The binder covered a helical face of PhoU, an accessory protein of the phosphate-specific transport system in Gammaproteobacteria. On this surface, leucines, isoleucines and a phenylalanine lay among histidine, aspartate and arginine side chains. All structures and binding effects described here were computed, and none was measured in a laboratory.

The target sequence, possibly one domain of the protein: MSLESLGRHTVQMLHDVLDAFARMDLDEAVRIYREDKKVDQEYEGIVRQLMTYMMEDSRTIPSVLTALFCARSIERIGDRCQNICEYIFYFVKGQDFRHVGGDELDKLLAGKDPKE

The starting design, a 65-residue minibinder: NHHEERARATRRRRGRREAAMIIAGDARREAQENGEWTPDTILFIVLTLLLARRDKIENIRAANQ

Structure prediction before any mutation:
């Protein structure tokens, strides 16, 4: 898992979410939202790897801090992509998923219509 | 059908460019209202506007050189 791979993945997501927003494409928004979960996992793996470097050799701390800043900035771009996806969910479904419990969103992400 | 394919590509670029301007504009307004111009917000705005001009990410490899 690398910082370059994380950045490439996130830039692709941003590109795709712009297209999804332009079309209000719910299916694409769901796909991108799921991809953001993978970016979160990649980020967490990078953070653990970087912490190991610092514990093994404290001389790495300055470069590790720079890498953590970069990784955090990339992860925050993914968060903005997620927010755009949530706006598309609201626009298409007429429901504000930001205030609804995770159960409704989980059903949407599973590819099933939410049951009322 | 070269004309239809060019027309479709042009509509896609225009739609993405318009979406990018809305999204980047909203992020800029939020930062101005909150007084919070963080590096990640600036990066997000810049990337959003740059990606509005591209159909795909074919130049990322060259940029990594």
């Amino acid at each position: 898992m690398s910082l370059e791979s994380l950045g490439r993945h996130t830039v692709q997501m941003l590109h795709d979410v712009l297209d999804a927003f332009a079309r209000m494409d719910l299916d694409e928004a769901v796909r991108i939202y799921r991809e953001d979960k993978k970016v979160d996992q990649e980020y967490e793996g990078i953070v653990r790897q970087l912490m190991t470097y610092m514990m093994e050799d404290s001389r790495t701390i300055p470069s590790v801090l720079t890498a953590l800043f970069c990784a955090r900035s990339i992860e925050r771009i993914g968060d903005r992509c997620q927010n755009i996806c949530e706006y598309i969910f609201y626009f298409v479904k007429g429901q504000d998923f930001r205030h609804v419990g995770g159960d409704e969103l989980d059903k949407l992400l599973a590819g099933k219509d939410p049951k009322e | 059908n070269h004309h239809e394919e060019r027309a479709r590509a042009t509509r896609r670029r225009r739609g993405r460019r318009e979406a990018a301007m809305i999204i980047a504009g909203d992020a800029r307004r939020e930062a101005q209202e909150n007084g919070e111009w963080t590096p990640d917000t600036i990066l997000f705005i810049v990337l959003t506007l740059l990606l509005a001009r591209r159909d795909k990410i074919e130049n990322i490899r060259a940029a990594n050189q």

The binder's first helix lay against the target's L18, F21 and A22, while its second ran from the target's S73 and R76 across I77 to L14 and H15. A script chose the swaps, all in the binder. Each candidate was built on the working design, the best so far, and its swaps were carried forward only if it was predicted to do better.

The first candidate combined A27V, T48D and N64M. The binder's T48 had packed against the target's L18, while A27 and N64 only grazed the target's R80 and R8, respectively. Following these swaps, the binder was predicted to bind much less tightly. It had no reliable pose, so its new contacts could not be read. Burying a charged aspartate against leucine may have been costly, although simultaneous swaps make blame uncertain.

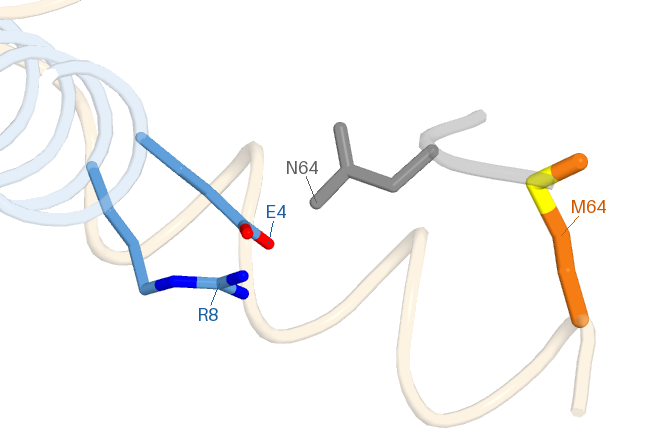
N64M near the target's E4 and R8, overlaid on the earlier pose, with the old side chain gray, the new one orange and target residues blue. The close-ups each come from a single predicted structure, whose polar contacts are dashed; the text goes by what most predictions agree on, which may be fewer bonds.

Next came A19L, A20M and N64H. The two alanines had rested on the target, A19 on F21 and A22, and A20 on L18, while N64 brushed the target's R8. Applied to the working design, the swaps strongly disfavored predicted binding, and no dependable pose emerged. Alanine lets a helix approach closely, so longer side chains may have propped the surfaces apart.

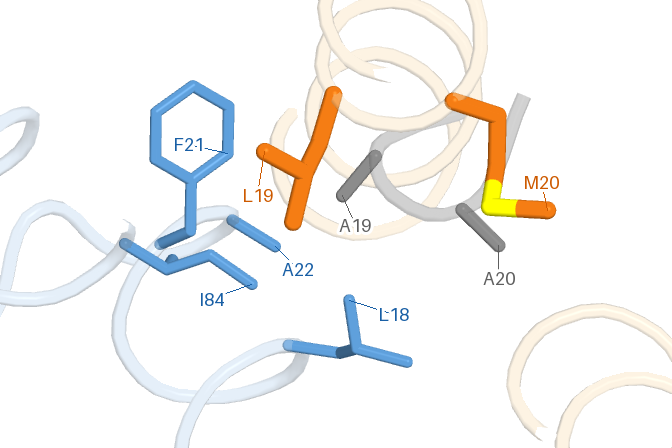
A19L and A20M beside the target's L18, F21, A22 and I84.

A19S was then tried with E30I and K56F. The binder's A19 had touched the target's F21 and A22, E30 had formed a salt bridge with the target's R80, and K56 had no lasting contact. Carrying these swaps, the binder was expected to be far weaker. Its placement was uncertain. Isoleucine could not sustain the salt bridge, and serine's hydroxyl may have suited the nonpolar patch poorly.

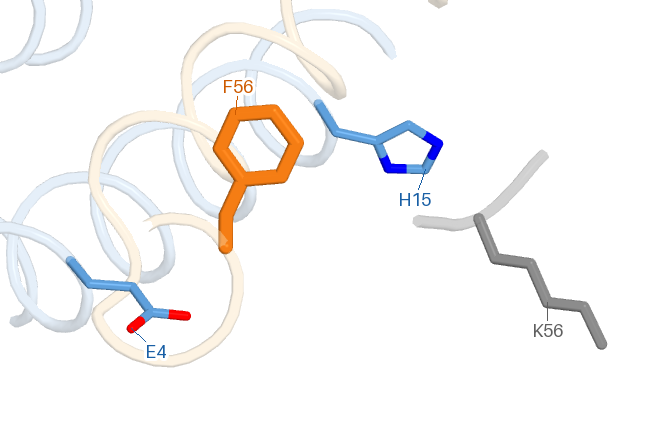
K56F overlaid on the earlier pose, with the target's E4 and H15.

Another candidate joined A20Y, A27V and R61I. The binder's A20 had sat on the target's L18, while A27 and R61 skimmed the target's R80 and R8. For this variant, predicted affinity fell sharply, leaving no trustworthy pose. Like methionine before it, tyrosine was plausibly too large for position 20.

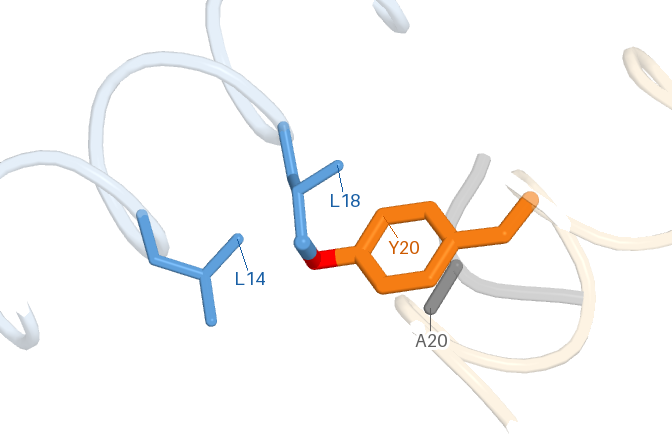
A20Y with the target's L14 and L18.

E30D, T48H and D55M altered the binder's bridge to the target's R80, its threonine against the target's L18, and an aspartate with no stable contact. Following these swaps, modelled binding was much looser and the pose unresolved. Aspartate kept the charge at position 30 but shortened its reach, and histidine may have been too bulky and polar at position 48.

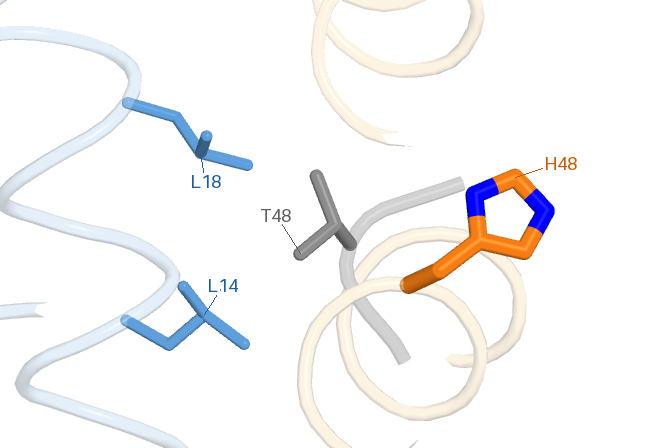
T48H overlaid on the earlier pose, near the target's L14 and L18.

The next swaps were E30I, D40L and I57Y. The binder's E30 had paired with the target's R80, D40 had touched the target's S73 and paired with R76, and I57 had leaned on the target's H15. Applied together, the swaps weighed heavily against predicted binding, with no convincing pose. Removing both acids probably left the two target arginines without charge partners.

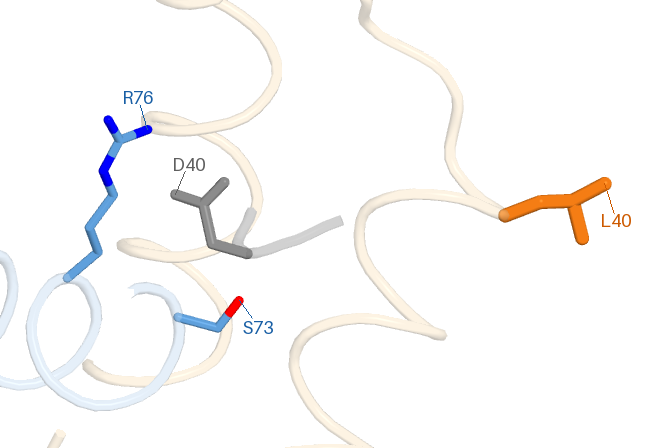
D40L overlaid on the earlier pose, beside the target's S73 and R76.

A52V, R54I and A62R followed. Of the old residues, only R54 had reached the target, brushing its H15. Carrying these swaps, the binder was expected to be weaker, and it could not be placed with confidence. The sparse original contacts did not explain this, though valine and isoleucine generally favor helices less than the residues they replaced.

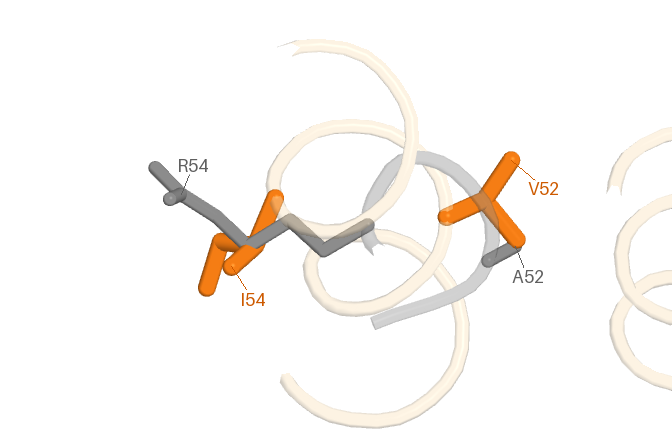
R54I and A52V, with no target residue near enough to draw.

The next candidate carried T10A, E18R and A20G in the first helix. The binder's T10 and E18 had no steady contacts, while A20 packed on the target's L18. For this variant, predicted affinity rose, and it became the working design. The new A10 and R18 still stayed clear of the target, and G20 only grazed the target's L18. The contacts did not account for the gain, though alanine at position 10 may have steadied the helix.

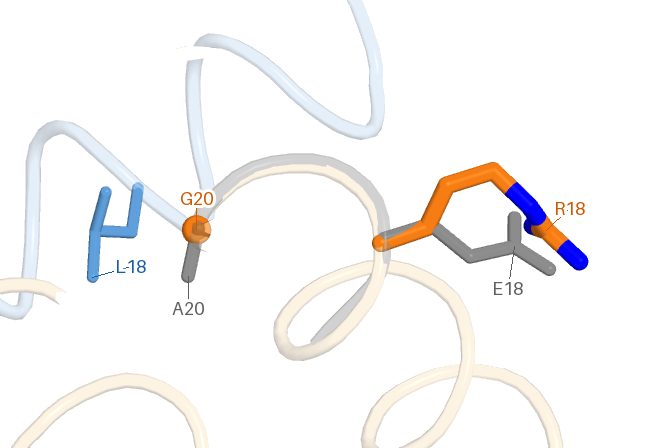
A20G and E18R, with the target's L18.

On this background came I23V, F44E and R61Q. The binder's I23 had packed against the target's F21 and I84, and F44 against the target's L14, I77 and R80, while R61 had no regular partner. Following these swaps, the binder was predicted to hold on far less tightly, without a settled pose. Glutamate might have attracted the target's R80, but it probably could not replace a ring covering nonpolar surface.

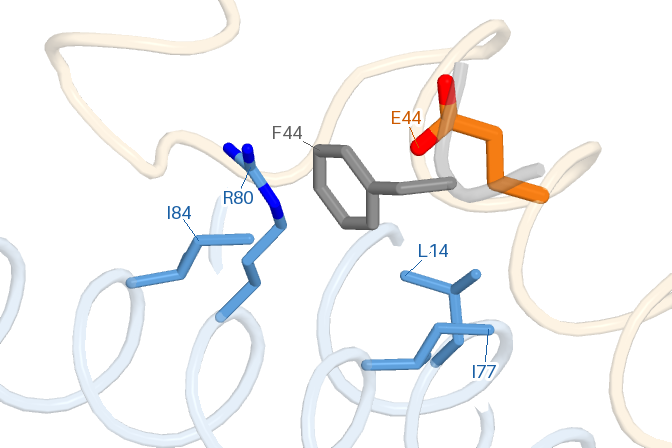
F44E overlaid on the earlier pose, among the target's L14, I77, R80 and I84.

I23H was tested alongside A52L and E58D. The binder's I23 had lain on the target's F21 and I84, A52 had just reached the target's L18, and E58 made no consistent contact. Applied to the working design, this set strongly disfavored computed binding and gave no reliable pose. A polar histidine was plausibly a poor match for isoleucine's greasy surroundings.

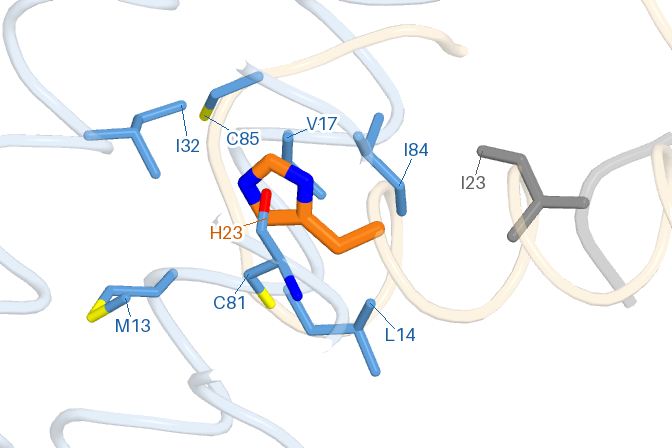
I23H overlaid on the earlier pose, with target residues including L14, V17 and I84.

Then came A27E, L43A and L51I. The binder's A27 had skimmed the target's R80, L43 had packed on the target's I77, and L51 on the target's V11, L14 and H15. Carrying these swaps, the binder was expected to be much weaker, and its position was uncertain. Trimming L43 to alanine may have uncovered the target's I77 just as the packing at position 51 was reshaped.

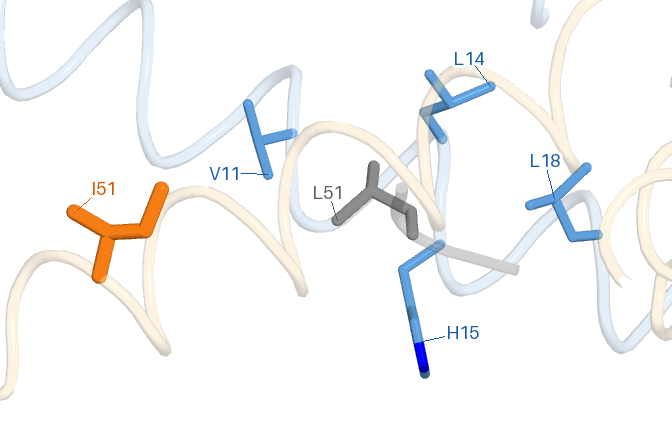
L51I overlaid on the earlier pose, against the target's V11, L14, H15 and L18.

D40E, L51Y and K56E changed the binder's partner for the target's S73 and R76, its leucine on the target's V11, L14 and H15, and a lysine grazing that same histidine. For this variant, modelled affinity dropped steeply, with no dependable pose. Tyrosine may have crowded the leucine's site, and the longer glutamate may have misplaced the charge at position 40.

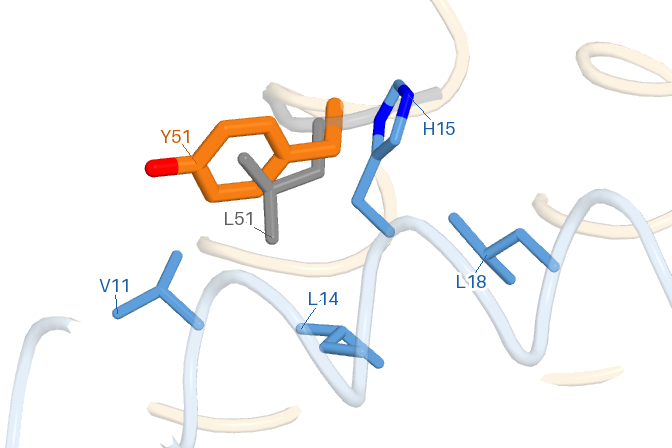
L51Y with the target's V11, L14, H15 and L18.

The next candidate combined R18E, G20A and N59D. The binder's G20 had barely reached the target's L18, and neither R18 nor N59 had a steady contact. Following these swaps, the binder was predicted to bind much more tightly, and it became the working design.

Two of the swaps restored starting residues. The binder's A20 again packed on the target's L18, while E18 and D59 made no lasting contact. Elsewhere, the binder's R12 gained a salt bridge to the target's D19, although it also neared the target's like-charged R23, and R16 gained a hydrogen bond to the target's H15. The binder's F44 lost its packing on the target's L14, L51 lost the target's V11, and R54 lost a backbone hydrogen bond with the target's H15. A firmer first helix with better-seated arginines could explain the gain, but no swap was isolated.

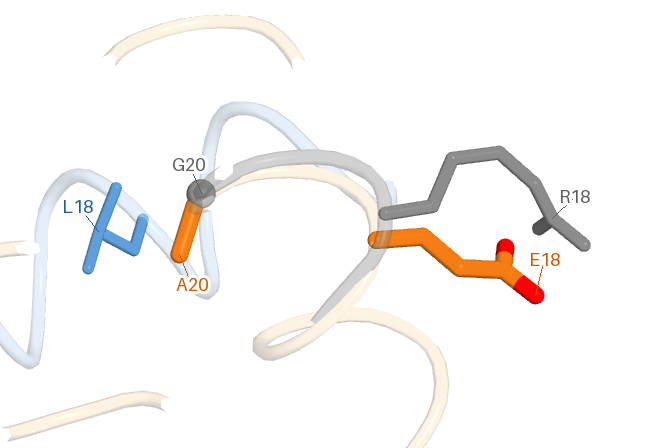
G20A and R18E, with the target's L18.

A20S, I22A and R54K were tried next. The binder's A20 had rested on the target's L18, I22 on the target's F21, and R54 lightly on the target's H15. Applied to the working design, the swaps disfavored predicted binding. The new S20 only brushed the target's L18, and the binder's A22 and K54 had no stable contacts. The binder's A19 and L51 also slipped off the target's L18. Thinner nonpolar packing probably outweighed new contacts from R12 to the target's D19 and from F44 to the target's L14.

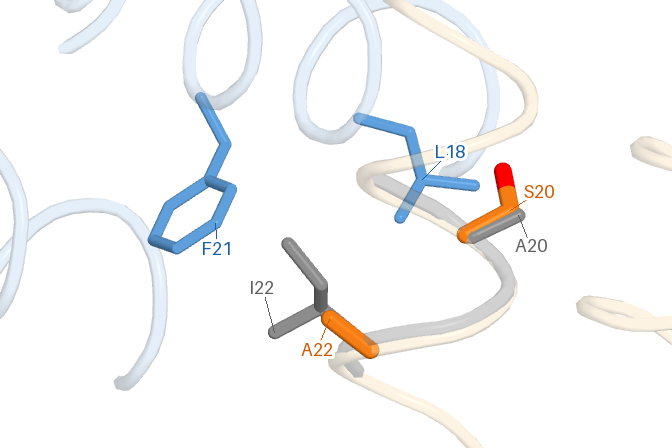
A20S and I22A, with the target's L18 and F21.

Another candidate held I22L, A27K and L51I. The binder's I22 had touched the target's F21, A27 had grazed the target's R80, and L51 had covered the target's L14, H15 and L18. Carrying these swaps, the binder was expected to be weaker. The new L22 and I51 kept those partners, but K27 put a positive charge near the target's R80, and the binder's A19 and I23 lost the target's L18. Repulsion and looser packing were both plausible causes.

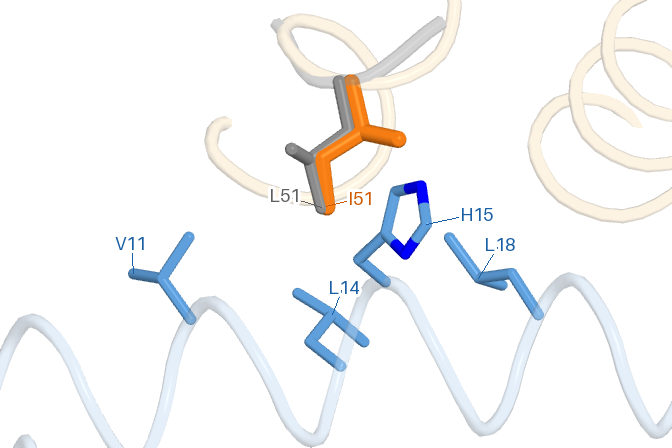
L51I beside the target's V11, L14, H15 and L18.

A27D, L47R and R54N each replaced a light contact: A27 with the target's R80, L47 with the target's L14 and I77, and R54 with the target's H15. For this variant, predicted affinity fell a long way, and no credible pose remained. Even a lightly touching residue can be enclosed, and arginine at position 47 may have buried a charge among nonpolar side chains.

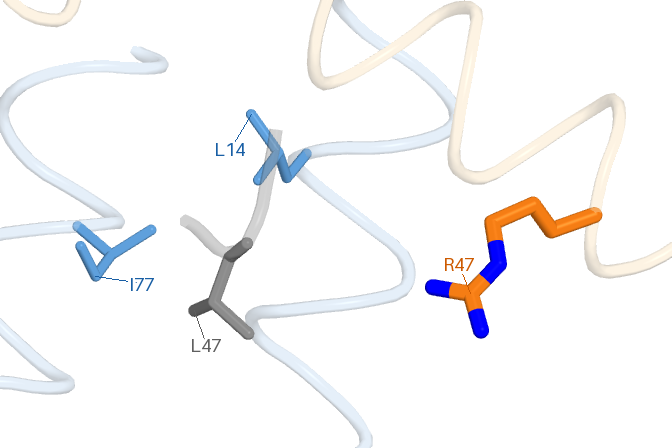
L47R overlaid on the earlier pose, near the target's L14 and I77.

A27V then appeared with F44Y and L47F. The binder's F44 had packed on the target's I77 and R80, while A27 skimmed that arginine and L47 the target's L14 and I77. Following these swaps, computed binding was far looser and the pose uncertain. All three added bulk, perhaps more than the space between the helices and the target could take.

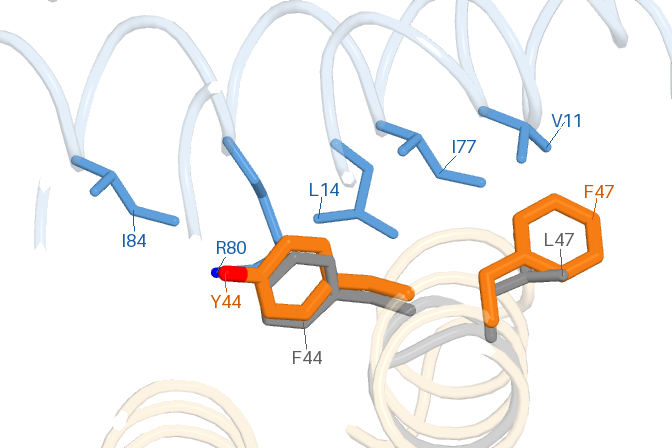
F44Y and L47F among the target's V11, L14, I77, R80 and I84.

A19G, F44W and R54Q came next. The binder's A19 had nestled against the target's L18, F21 and A22, F44 against the target's I77 and R80, and R54 had brushed the target's H15. Applied together, these swaps strongly disfavored predicted binding, leaving no reliable pose. Glycine removed a packing methyl group, and tryptophan may have overfilled the phenylalanine's site.

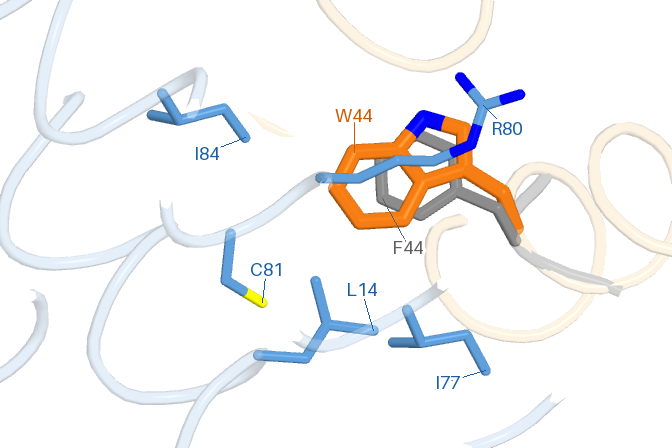
F44W with the target's L14, I77, R80, C81 and I84.

A7E, G15R and T41V were also tested. The binder's A7 had no steady contact, G15 had grazed the target's A22, and T41 had hydrogen-bonded to the target's R80. Carrying these swaps, the binder was expected to bind about as well as the working design, which stayed in place. The new E7 remained clear, R15 still grazed the target's A22, and V41 merely brushed the arginine. The binder's A19 lost the target's L18, while R12 gained packing on the target's D19 and F44 on the target's L14. Either the hydrogen bond mattered little or other changes offset its loss.

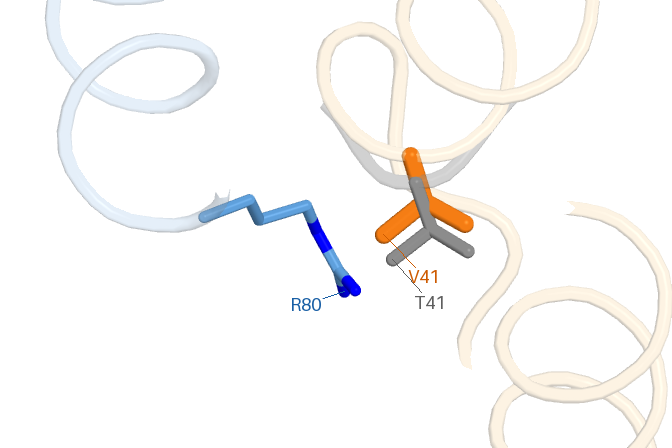
T41V beside the target's R80.

The best design overall came from the R18E, G20A and N59D candidate: NHHEERARAARRRRGRREAAMIIAGDARREAQENGEWTPDTILFIVLTLLLARRDKIEDIRAANQ

It had a confidently modelled interface and was predicted to bind far better than the start. Yet it differed only by T10A and N59D, neither in steady contact with the target, so their effect was presumably indirect.

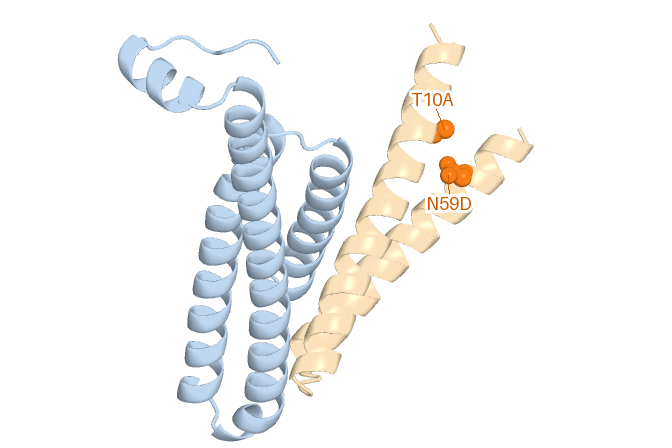
The final complex, with the target pale blue, the binder pale orange and side chains that differ from the start as orange spheres.

The predictions favored a closely fitted nonpolar core, with the caveat that every swap was tested in company. On the first helix, that meant alanines at 19 and 20 against the patch around the target's L18, and isoleucines at 22 and 23 over the target's F21. On the second, it meant L43 and F44 on the target's I77, a compact T48 on the target's L18, an uncharged L47 nearby, and L51 across the target's L14, H15 and L18.

Around this core, the predictions favored complementary charges: the binder's R12 and R16 facing the target's D19, and D40 facing the target's R76. The hydrogen bond from T41 appeared dispensable. They weighed against bulk at binder positions 19 and 20, larger rings at 44, charges inside the core, loss of the isoleucine and leucine packing, and replacement of the small A27, including by a positive charge beside the target's R80.